Editing a nanobody against a DUF4258 protein

The target is a DUF4258 domain-containing protein from Methanosarcinales.

Target sequence: MWKADIEHAIIHGEIIEEYEEDKPYPSCLIYGKDKKGDPIHIVCAFSSTIRVITIYHPDENKWIEYKRRK

Starting nanobody, numbered sequentially like the target: EVQLVESGGGLVQPGGSLRLSCAASGVTDSDNVMGWFRQAPGKGREFVATHEIYYGESRTNYADSVKGRFTISRDNAGNSVYLQMNSLRAEDTAVYYCLFADTEIGGEIILHQYWGQGTQVTVSS

The predicted pose of the binder on its target:
């Protein structure tokens, strides 16, 4: 997963879940696409900066249109 | 620290054109994203267009609502971004904000975002 794909997904992506109880900072799940157009999920923590926690390609068996949990 | 100055907004009739400019200072990484978001009264910020640079290559992205009407570009030095807005419609009325973003990669991956002060675009007959 490359710098440009991370930037693209965070900027153009859609927040599909919010995890307000996460410690030490609240986080959210962003749905976006990589440069090939494939779906990616990014979990980011929000403080004075945006910190990437994890990045993965969502499993279509677990997600409806890669945005809603089955 | 990145600072952004927007210009070019104004009042225009439907079907008219405007060109927005955004100059960035304090840029330290030539691999970055610049672009435009907009916010109409009572609404959240909405993506309009971005110009991404990565290892000397560029990519442009547009919201569906502006494709074919708006064109994003950069100057040769890469420190200014422009938005040519043609065939303007009433729904394009908003404050347009310049975005600059880059990513620090080290022990952690951190995205930094910087926003300009905004420039008003009003499309009205």
């Amino acid at each position: 997963m490359w710098k440009a794909d991370i930037e693209h997904a965070i900027i153009h992506g859609e927040i599909i879940e919010e995890y307000e109880e996460d410690k030490p900072y609240p986080s959210c799940l962003i749905y976006g696409k990589d440069k090939k157009g494939d779906p990616i999920h990014i979990v980011c923590a929000f403080s004075s900066t945006i910190r990437v926690i994890t990045i993965y390609h969502p499993d279509e068996n677990k997600w409806i249109e890669y945005k809603r949990r089955k | 620290e990145v600072q952004l100055v927007e210009s070019g907004g104004g009042l225009v009739q439907p079907g008219g054109s405007l060109r927005l400019s955004c100059a960035a200072s304090g840029v330290t990484d030539s691999d970055n994203v610049m672009g435009w978001f907009r916010q109409a009264p009572g609404k959240g910020r909405e993506f309009v267009a971005t110009h991404e640079i990565y290892y000397g290559e560029s990519r442009t992205n547009y919201a569906d609502s502006v494709k074919g009407r708006f064109t994003i570009s950069r100057d040769n030095a890469g420190n200014s971004v422009y938005l040519q807005m043609n065939s303007l419609r009433a729904e394009d009325t908003a404050v347009y904000y310049c975005l600059f973003a880059d990513t620090e990669i080290g022990g952690e991956i951190i995205l930094h975002q910087y926003w300009g002060q905004g420039t008003q675009v009003t499309v009205s007959s």

Every structure here and every statement about binding comes from computation, not experiment.

The first mutant, E108D+Q113Y, is expected to help and becomes the incumbent. Both edits lie in CDR3. Asp108 keeps the salt bridge to target Arg51 with a shorter side chain, while Tyr113, like the glutamine before it, rests against target Ile50. An aromatic ring may cover that hydrophobic residue better, but the edits arrive together, so neither can claim the gain.

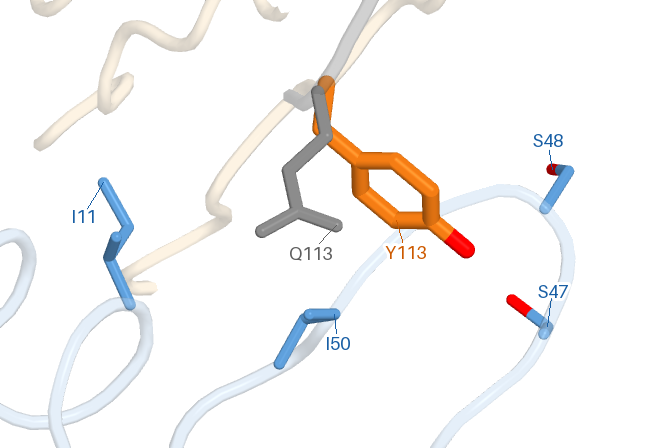
Q113Y near target Ile11, Ser47, Ser48 and Ile50, with the old side chain gray, the new one orange and target residues blue, as in all close-ups. Here and below, any dashes link polar atoms that lie close in one sampled model; the text follows the consensus of the predictions, so the two can differ.

V33Q, in CDR1, is expected to hurt. Val33 sits against Glu7 and Ile11 on the target's helix, and with glutamine the complex cannot be modelled reliably. A longer, polar side chain probably suits this partly hydrophobic spot poorly.

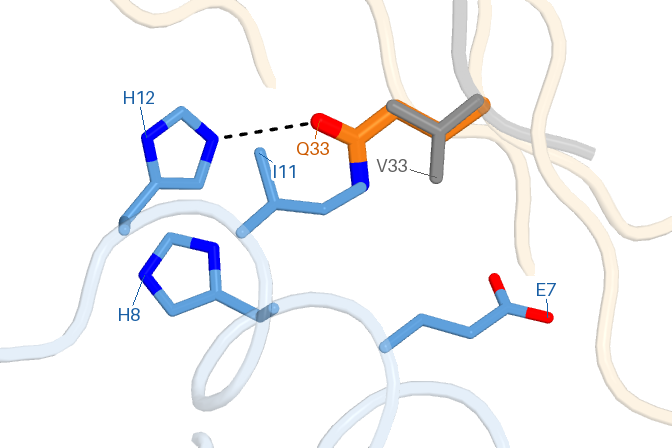
V33Q beside target Glu7, His8, Ile11 and His12.

L111A is expected to hurt badly. Leu111 of CDR3 touches target Glu7, Ile10 and Ile50 and pairs its backbone with that of Ile50, linking the target's helix and strand. The mutant has no dependable binding geometry. Alanine could still make backbone hydrogen bonds, so the missing hydrophobic bulk is the likely cause.

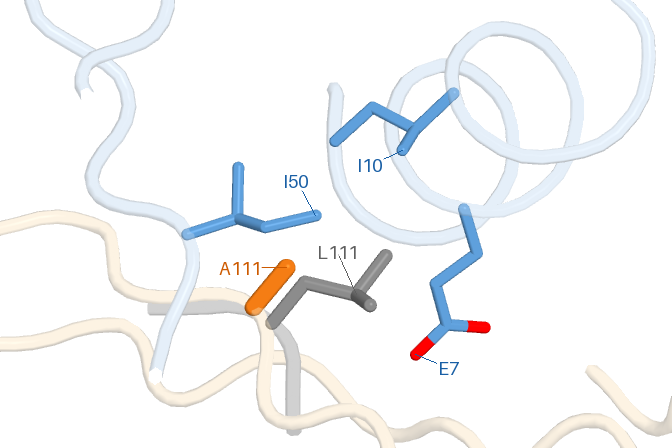
L111A with target Glu7, Ile10 and Ile50.

With A101S+D108N, the edits are expected to hurt, and the nanobody's placement becomes uncertain. In CDR3, Ala101 only grazes target Ile11, and Asp108 pairs with target Arg51. Adding a hydroxyl beside an isoleucine or removing the salt bridge's negative charge could each be responsible.

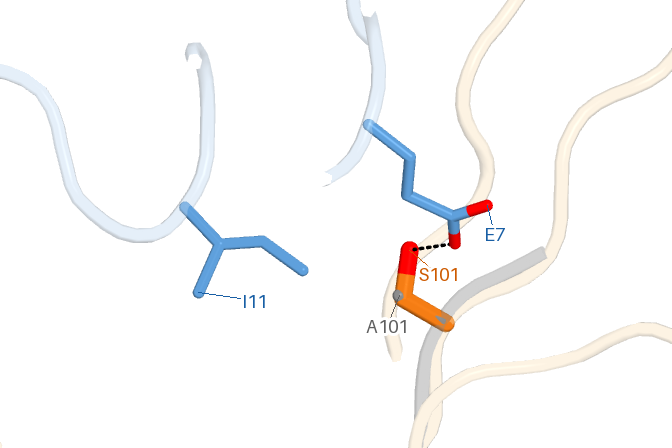
A101S near target Glu7 and Ile11.

Y55D is expected to help, and the incumbent takes it on. Neither tyrosine nor aspartate at this CDR2 position makes lasting contact with the target, so the contacts do not explain the gain.

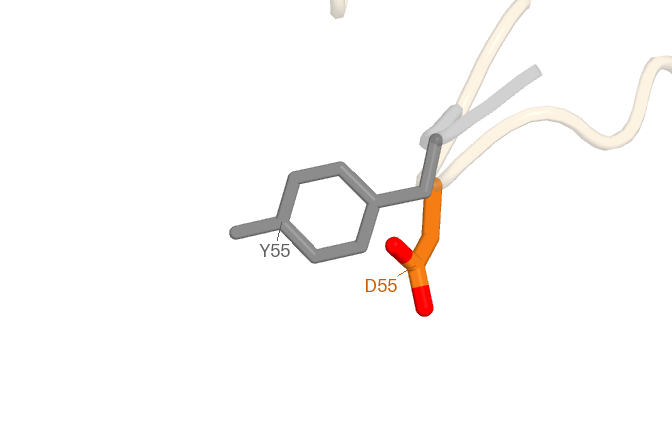
Y55D, with no target residue close enough to draw.

T50S, also in CDR2, is expected to hurt. Thr50 both hydrogen-bonds to target His12 and nestles against it. Serine keeps the bond but loses the packing, which suggests that threonine's methyl group matters alongside its hydroxyl.

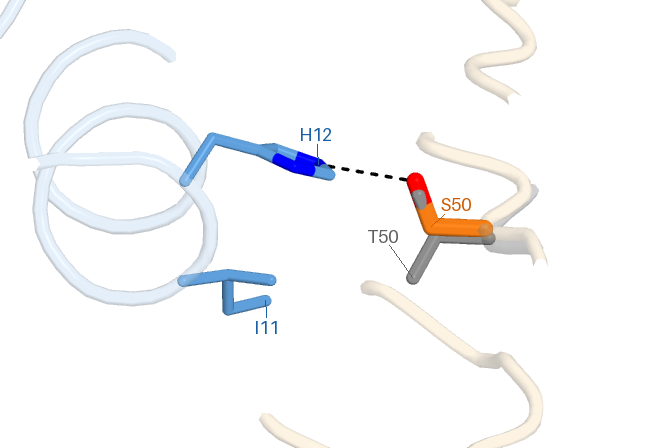
T50S beside target Ile11 and His12.

Together, D31N+I105G+L111E+Y113H are expected to hurt severely, and no reliable complex emerges. In the incumbent, Asp31 of CDR1 and Ile105 of CDR3 contact target Lys3, while Leu111 and Tyr113 cover target Ile50. Glutamate at 111 is a strong suspect, since it would put a charge among isoleucines and near target Glu7, but it is not isolated.

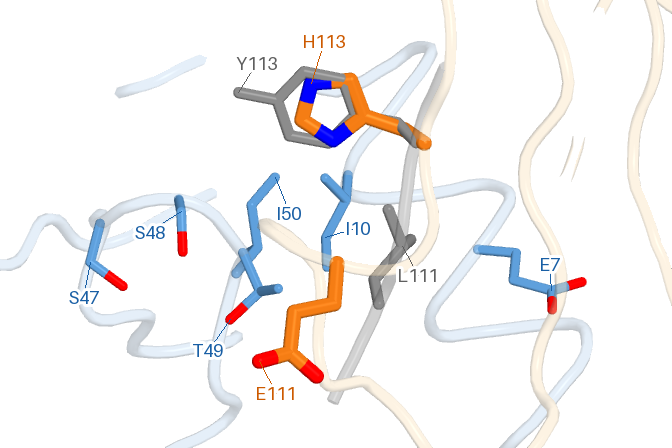
Y113H and L111E laid onto the incumbent's pose, with target Glu7, Ile10 and Ser47 to Ile50.

A101L is expected to help and is carried forward. Where alanine only brushes target Ile11, leucine lies against both Ile11 and Glu7, apparently filling spare room along the helix. The surroundings adjust: binder Leu111 trades side-chain packing with target Ile50 for Ile6, and binder Asp29 loses its salt bridge to target Lys3.

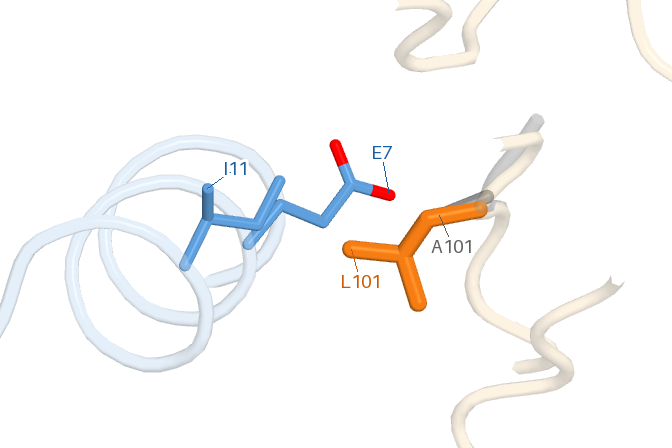
A101L against target Glu7 and Ile11.

The combination R59H+I105A+D108T+Y113F is expected to hurt a great deal. Position 59 in CDR2 leaves target His8, Ala105 no longer reaches target Lys3, and Thr108 cannot form the salt bridge to target Arg51. Tyr113 by now hydrogen-bonds to the backbone of target Ser47, which phenylalanine cannot do. Binder Thr50 and Glu52 also lose their bonds to the target's histidines, so the damage is too widespread to assign.

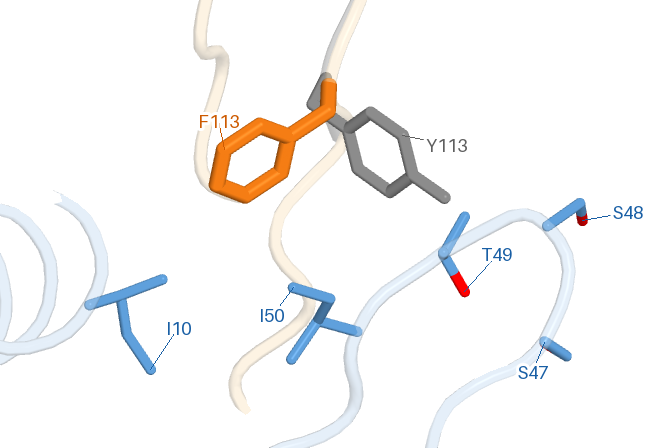
Y113F with target Ile10 and Ser47 to Ile50.

On its own, T103I is expected to hurt badly. Thr103 in CDR3 leans on target Lys3 and Glu7 and hydrogen-bonds to Glu7 through both side chain and backbone. Isoleucine keeps the packing and adds target Ile6, but the hydrogen bonds vanish, and binder Ile109 and Leu111 lose contact with Ile6. Extra hydrophobic surface seems a poor trade for a polar partner to the target's glutamate.

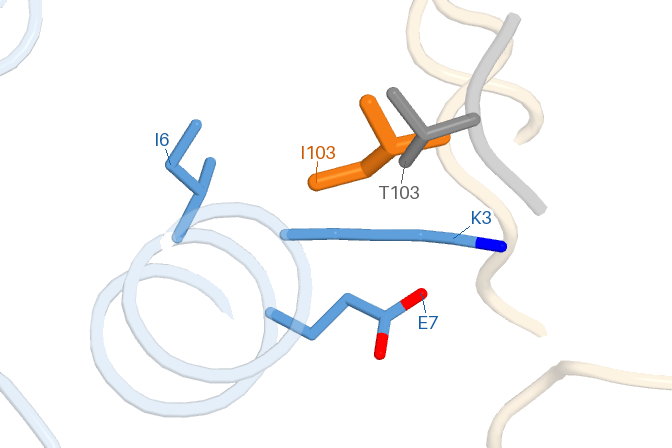
T103I among target Lys3, Ile6 and Glu7.

D29L+Y54F+T103S+I109A is likewise expected to hurt greatly, leaving the binding mode unresolved. Asp29 of CDR1 hardly touches target Lys3, whereas Tyr54 of CDR2 rests on target Lys3 and Ala4. In CDR3, Ile109 covers target Ile6 and Val52 and pairs backbones with Val52. Trimming it and Thr103 plausibly removes important packing, though no edit is tested alone.

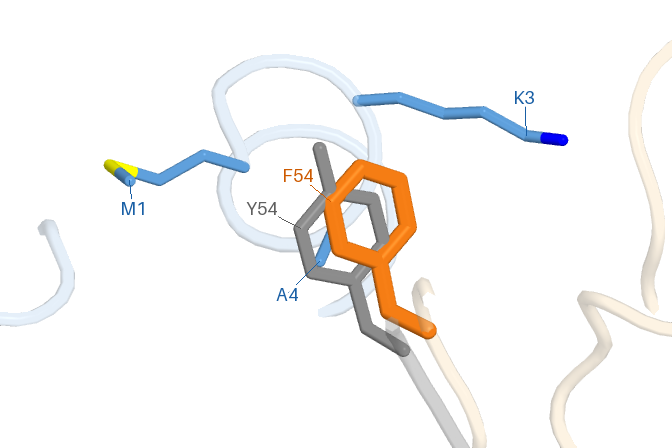
Y54F near target Met1, Lys3 and Ala4.

For T28S+Y54E+L101V+G107P, the edits are expected to hurt heavily. Positions 28 in CDR1 and 107 in CDR3 stay clear of the target. Glu54 gains a salt bridge to target Lys35 and a hydrogen bond to the backbone of target Ala4. However, the shorter Val101 only skims target Glu7 and Ile11, and binder Thr103 loses its backbone bond to Glu7. Loosening this helix contact may outweigh the new polar links.

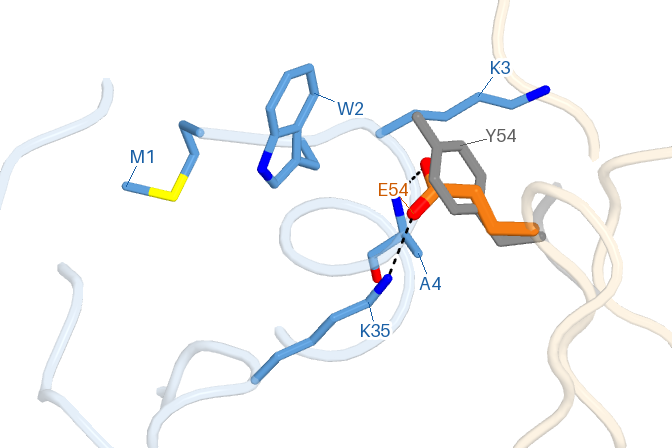
Y54E with target Met1 to Ala4 and Lys35.

L99I+Y113K is expected to hurt. At position 99 in CDR3, a faint contact with target Ile11 disappears. Lys113 settles on nothing, giving up tyrosine's bond to target Ser47 and its packing against target Thr49 and Ile50. A flexible, charged chain is probably a poor substitute for the ring.

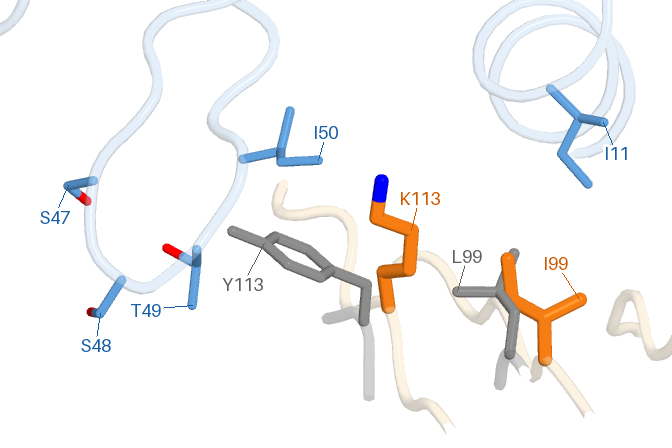
Y113K and L99I with target Ile11 and Ser47 to Ile50.

At the same positions, L99F+Y113W is also expected to hurt. Phe99 meets target Ile11 more fully, and Trp113 turns toward target Ile10 and Ile11, abandoning tyrosine's contacts. Binder Thr50 and Glu52 lose their hydrogen bonds to target His12 and His8, so the added bulk may displace the nanobody along the helix.

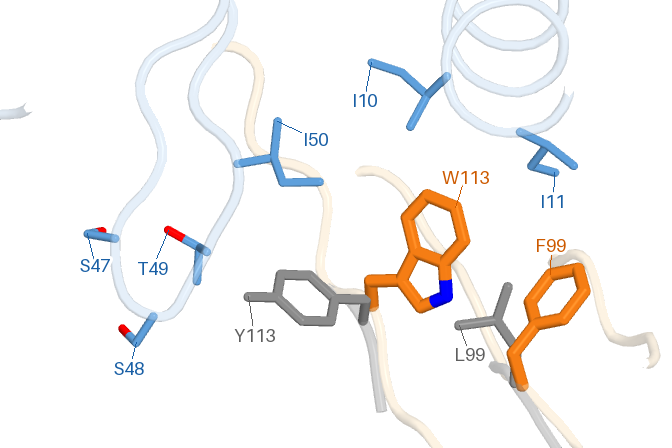
Y113W and L99F with target Ile10, Ile11 and Ser47 to Ile50.

D29N+R59P+D102N+L111E is expected to hurt severely and yields no trustworthy placement. Asp29 and the CDR3 residue Asp102 have only marginal contacts, with target Lys3 and Glu7 respectively, while Arg59 lies against target His8. Proline could distort CDR2, and glutamate again replaces the leucine that now covers target Ile6, Glu7 and Ile10.

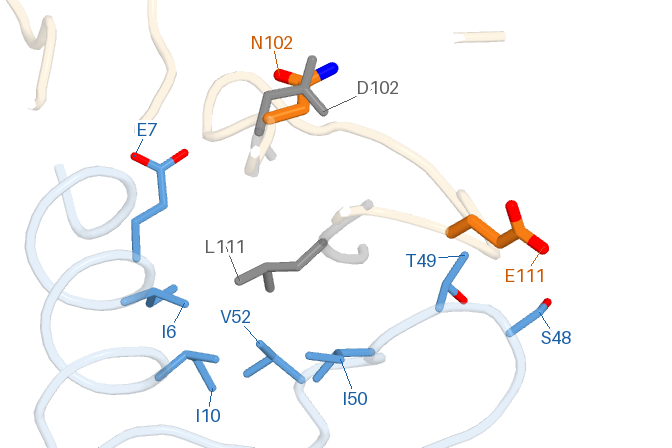
L111E and D102N laid onto the incumbent's pose, with target Ile6, Glu7, Ile10, Ser48 to Ile50 and Val52.

D31W+T103N+L111Q+H112S is expected to hurt greatly too, again without a credible complex. It alters Asp31 at target Lys3 and His112 of CDR3 at target Thr49, along with Thr103 and Leu111. The last two have each proved sensitive alone, making them the likeliest causes.

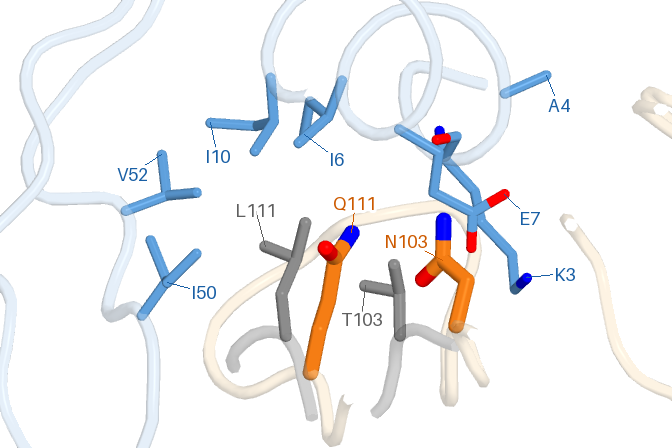
L111Q and T103N laid onto the incumbent's pose, with target Lys3, Ala4, Ile6, Glu7, Ile10, Ile50 and Val52.

The single edit D31M is expected to hurt. The backbone hydrogen bond between position 31 and target Lys3 goes, and methionine finds no stable partner. Binder Asn32 bonds to Lys3 instead, while binder Val33, Thr50 and Tyr54 each lose some packing, suggesting a shift that spreads beyond CDR1.

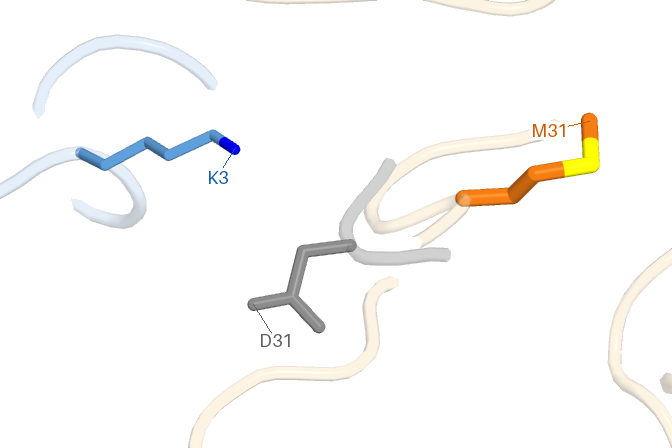
D31M beside target Lys3.

I53T+Y54E+D102E+G107P is expected to help and becomes the incumbent. Thr53 in CDR2 and Pro107 make no lasting target contact, and Glu102 only grazes target Glu7. Glu54 touches target Met1 and Ala4, hydrogen-bonds to the backbone of Lys3 and Ala4, and forms a salt bridge with Lys35. Binder Asp29 regains its bridge to target Lys3, although Asp31 loses its bond there. Y54E and G107P also appeared in the poor mutant containing L101V, so their value depends on context, and keeping Leu101 may be the difference.

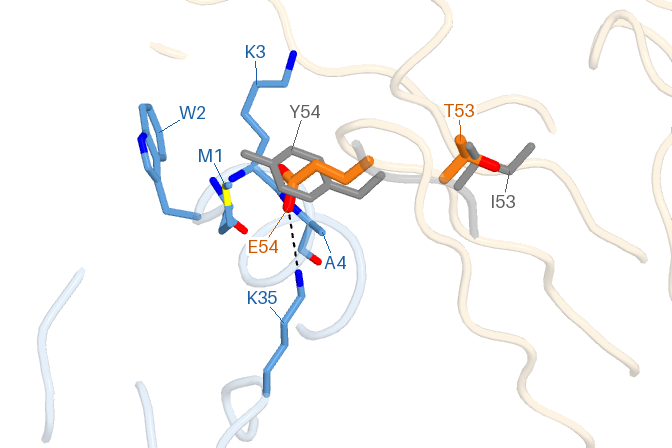
Y54E and I53T with target Met1 to Ala4 and Lys35.

I105F+D108E is expected to hurt. Phe105 stays on target Lys3 but exchanges target Trp2 for Ile6. Glu108, the starting residue, keeps the salt bridge to target Arg51 and adds packing against it. These contacts offer no clear reason for the decline.

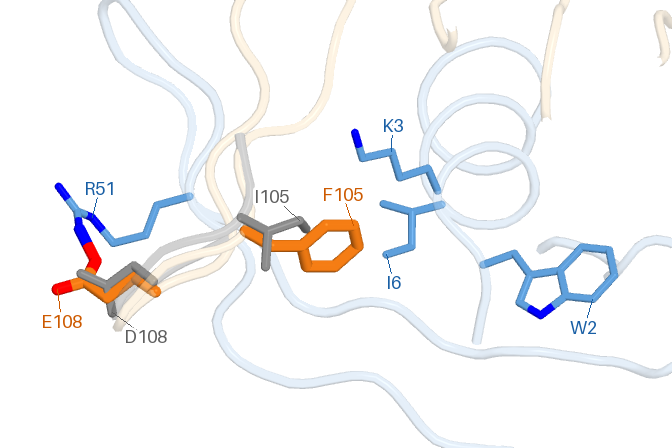
I105F and D108E with target Trp2, Lys3, Ile6 and Arg51.

The best design therefore carries I53T+Y54E+Y55D+A101L+D102E+G107P+E108D+Q113Y. Its interface is modelled with confidence, and it is predicted to bind far better than the starting nanobody.

Final sequence: EVQLVESGGGLVQPGGSLRLSCAASGVTDSDNVMGWFRQAPGKGREFVATHETEDGESRTNYADSVKGRFTISRDNAGNSVYLQMNSLRAEDTAVYYCLFLETEIGPDIILHYYWGQGTQVTVSS

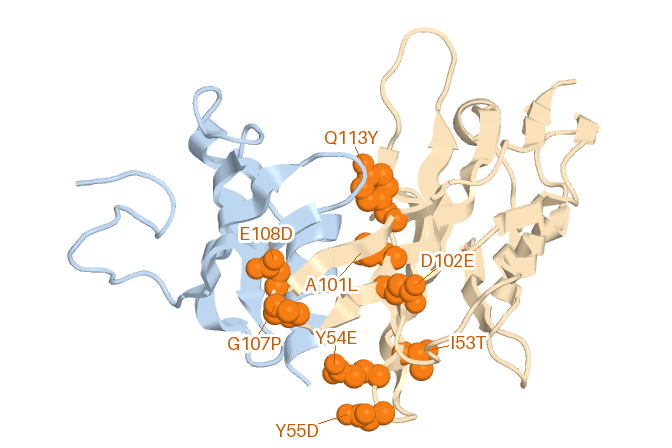
The final complex, with the target pale blue, the binder pale orange and side chains that differ from the start as orange spheres.

The predictions favor a binder that covers the target's helix with well-fitted hydrophobic side chains and pairs backbones with its strand. That means Val33 and Leu101 over target Glu7 and Ile11, Leu111 against target Ile6 and Ile10, and the backbones of Ile109 and Leu111 bonded to target Val52 and Ile50. Small hydroxyl-bearing residues serve the helix's polar groups, with Thr103 at target Glu7 and Thr50 at target His12, while Glu52 and Arg59 meet target His8.

Around the edges, the favored design sets Asp29, Glu54 and Asp108 opposite target Lys3, Lys35 and Arg51, and Tyr113 along target Ser47 to Ile50, though these rest on combined edits or contacts alone. The predictions argue against shrinking Leu111 or making it polar, putting glutamine at 33 or methionine at 31, trimming Thr50, removing the hydroxyl at 103, and pairing bulkier rings at 99 and 113.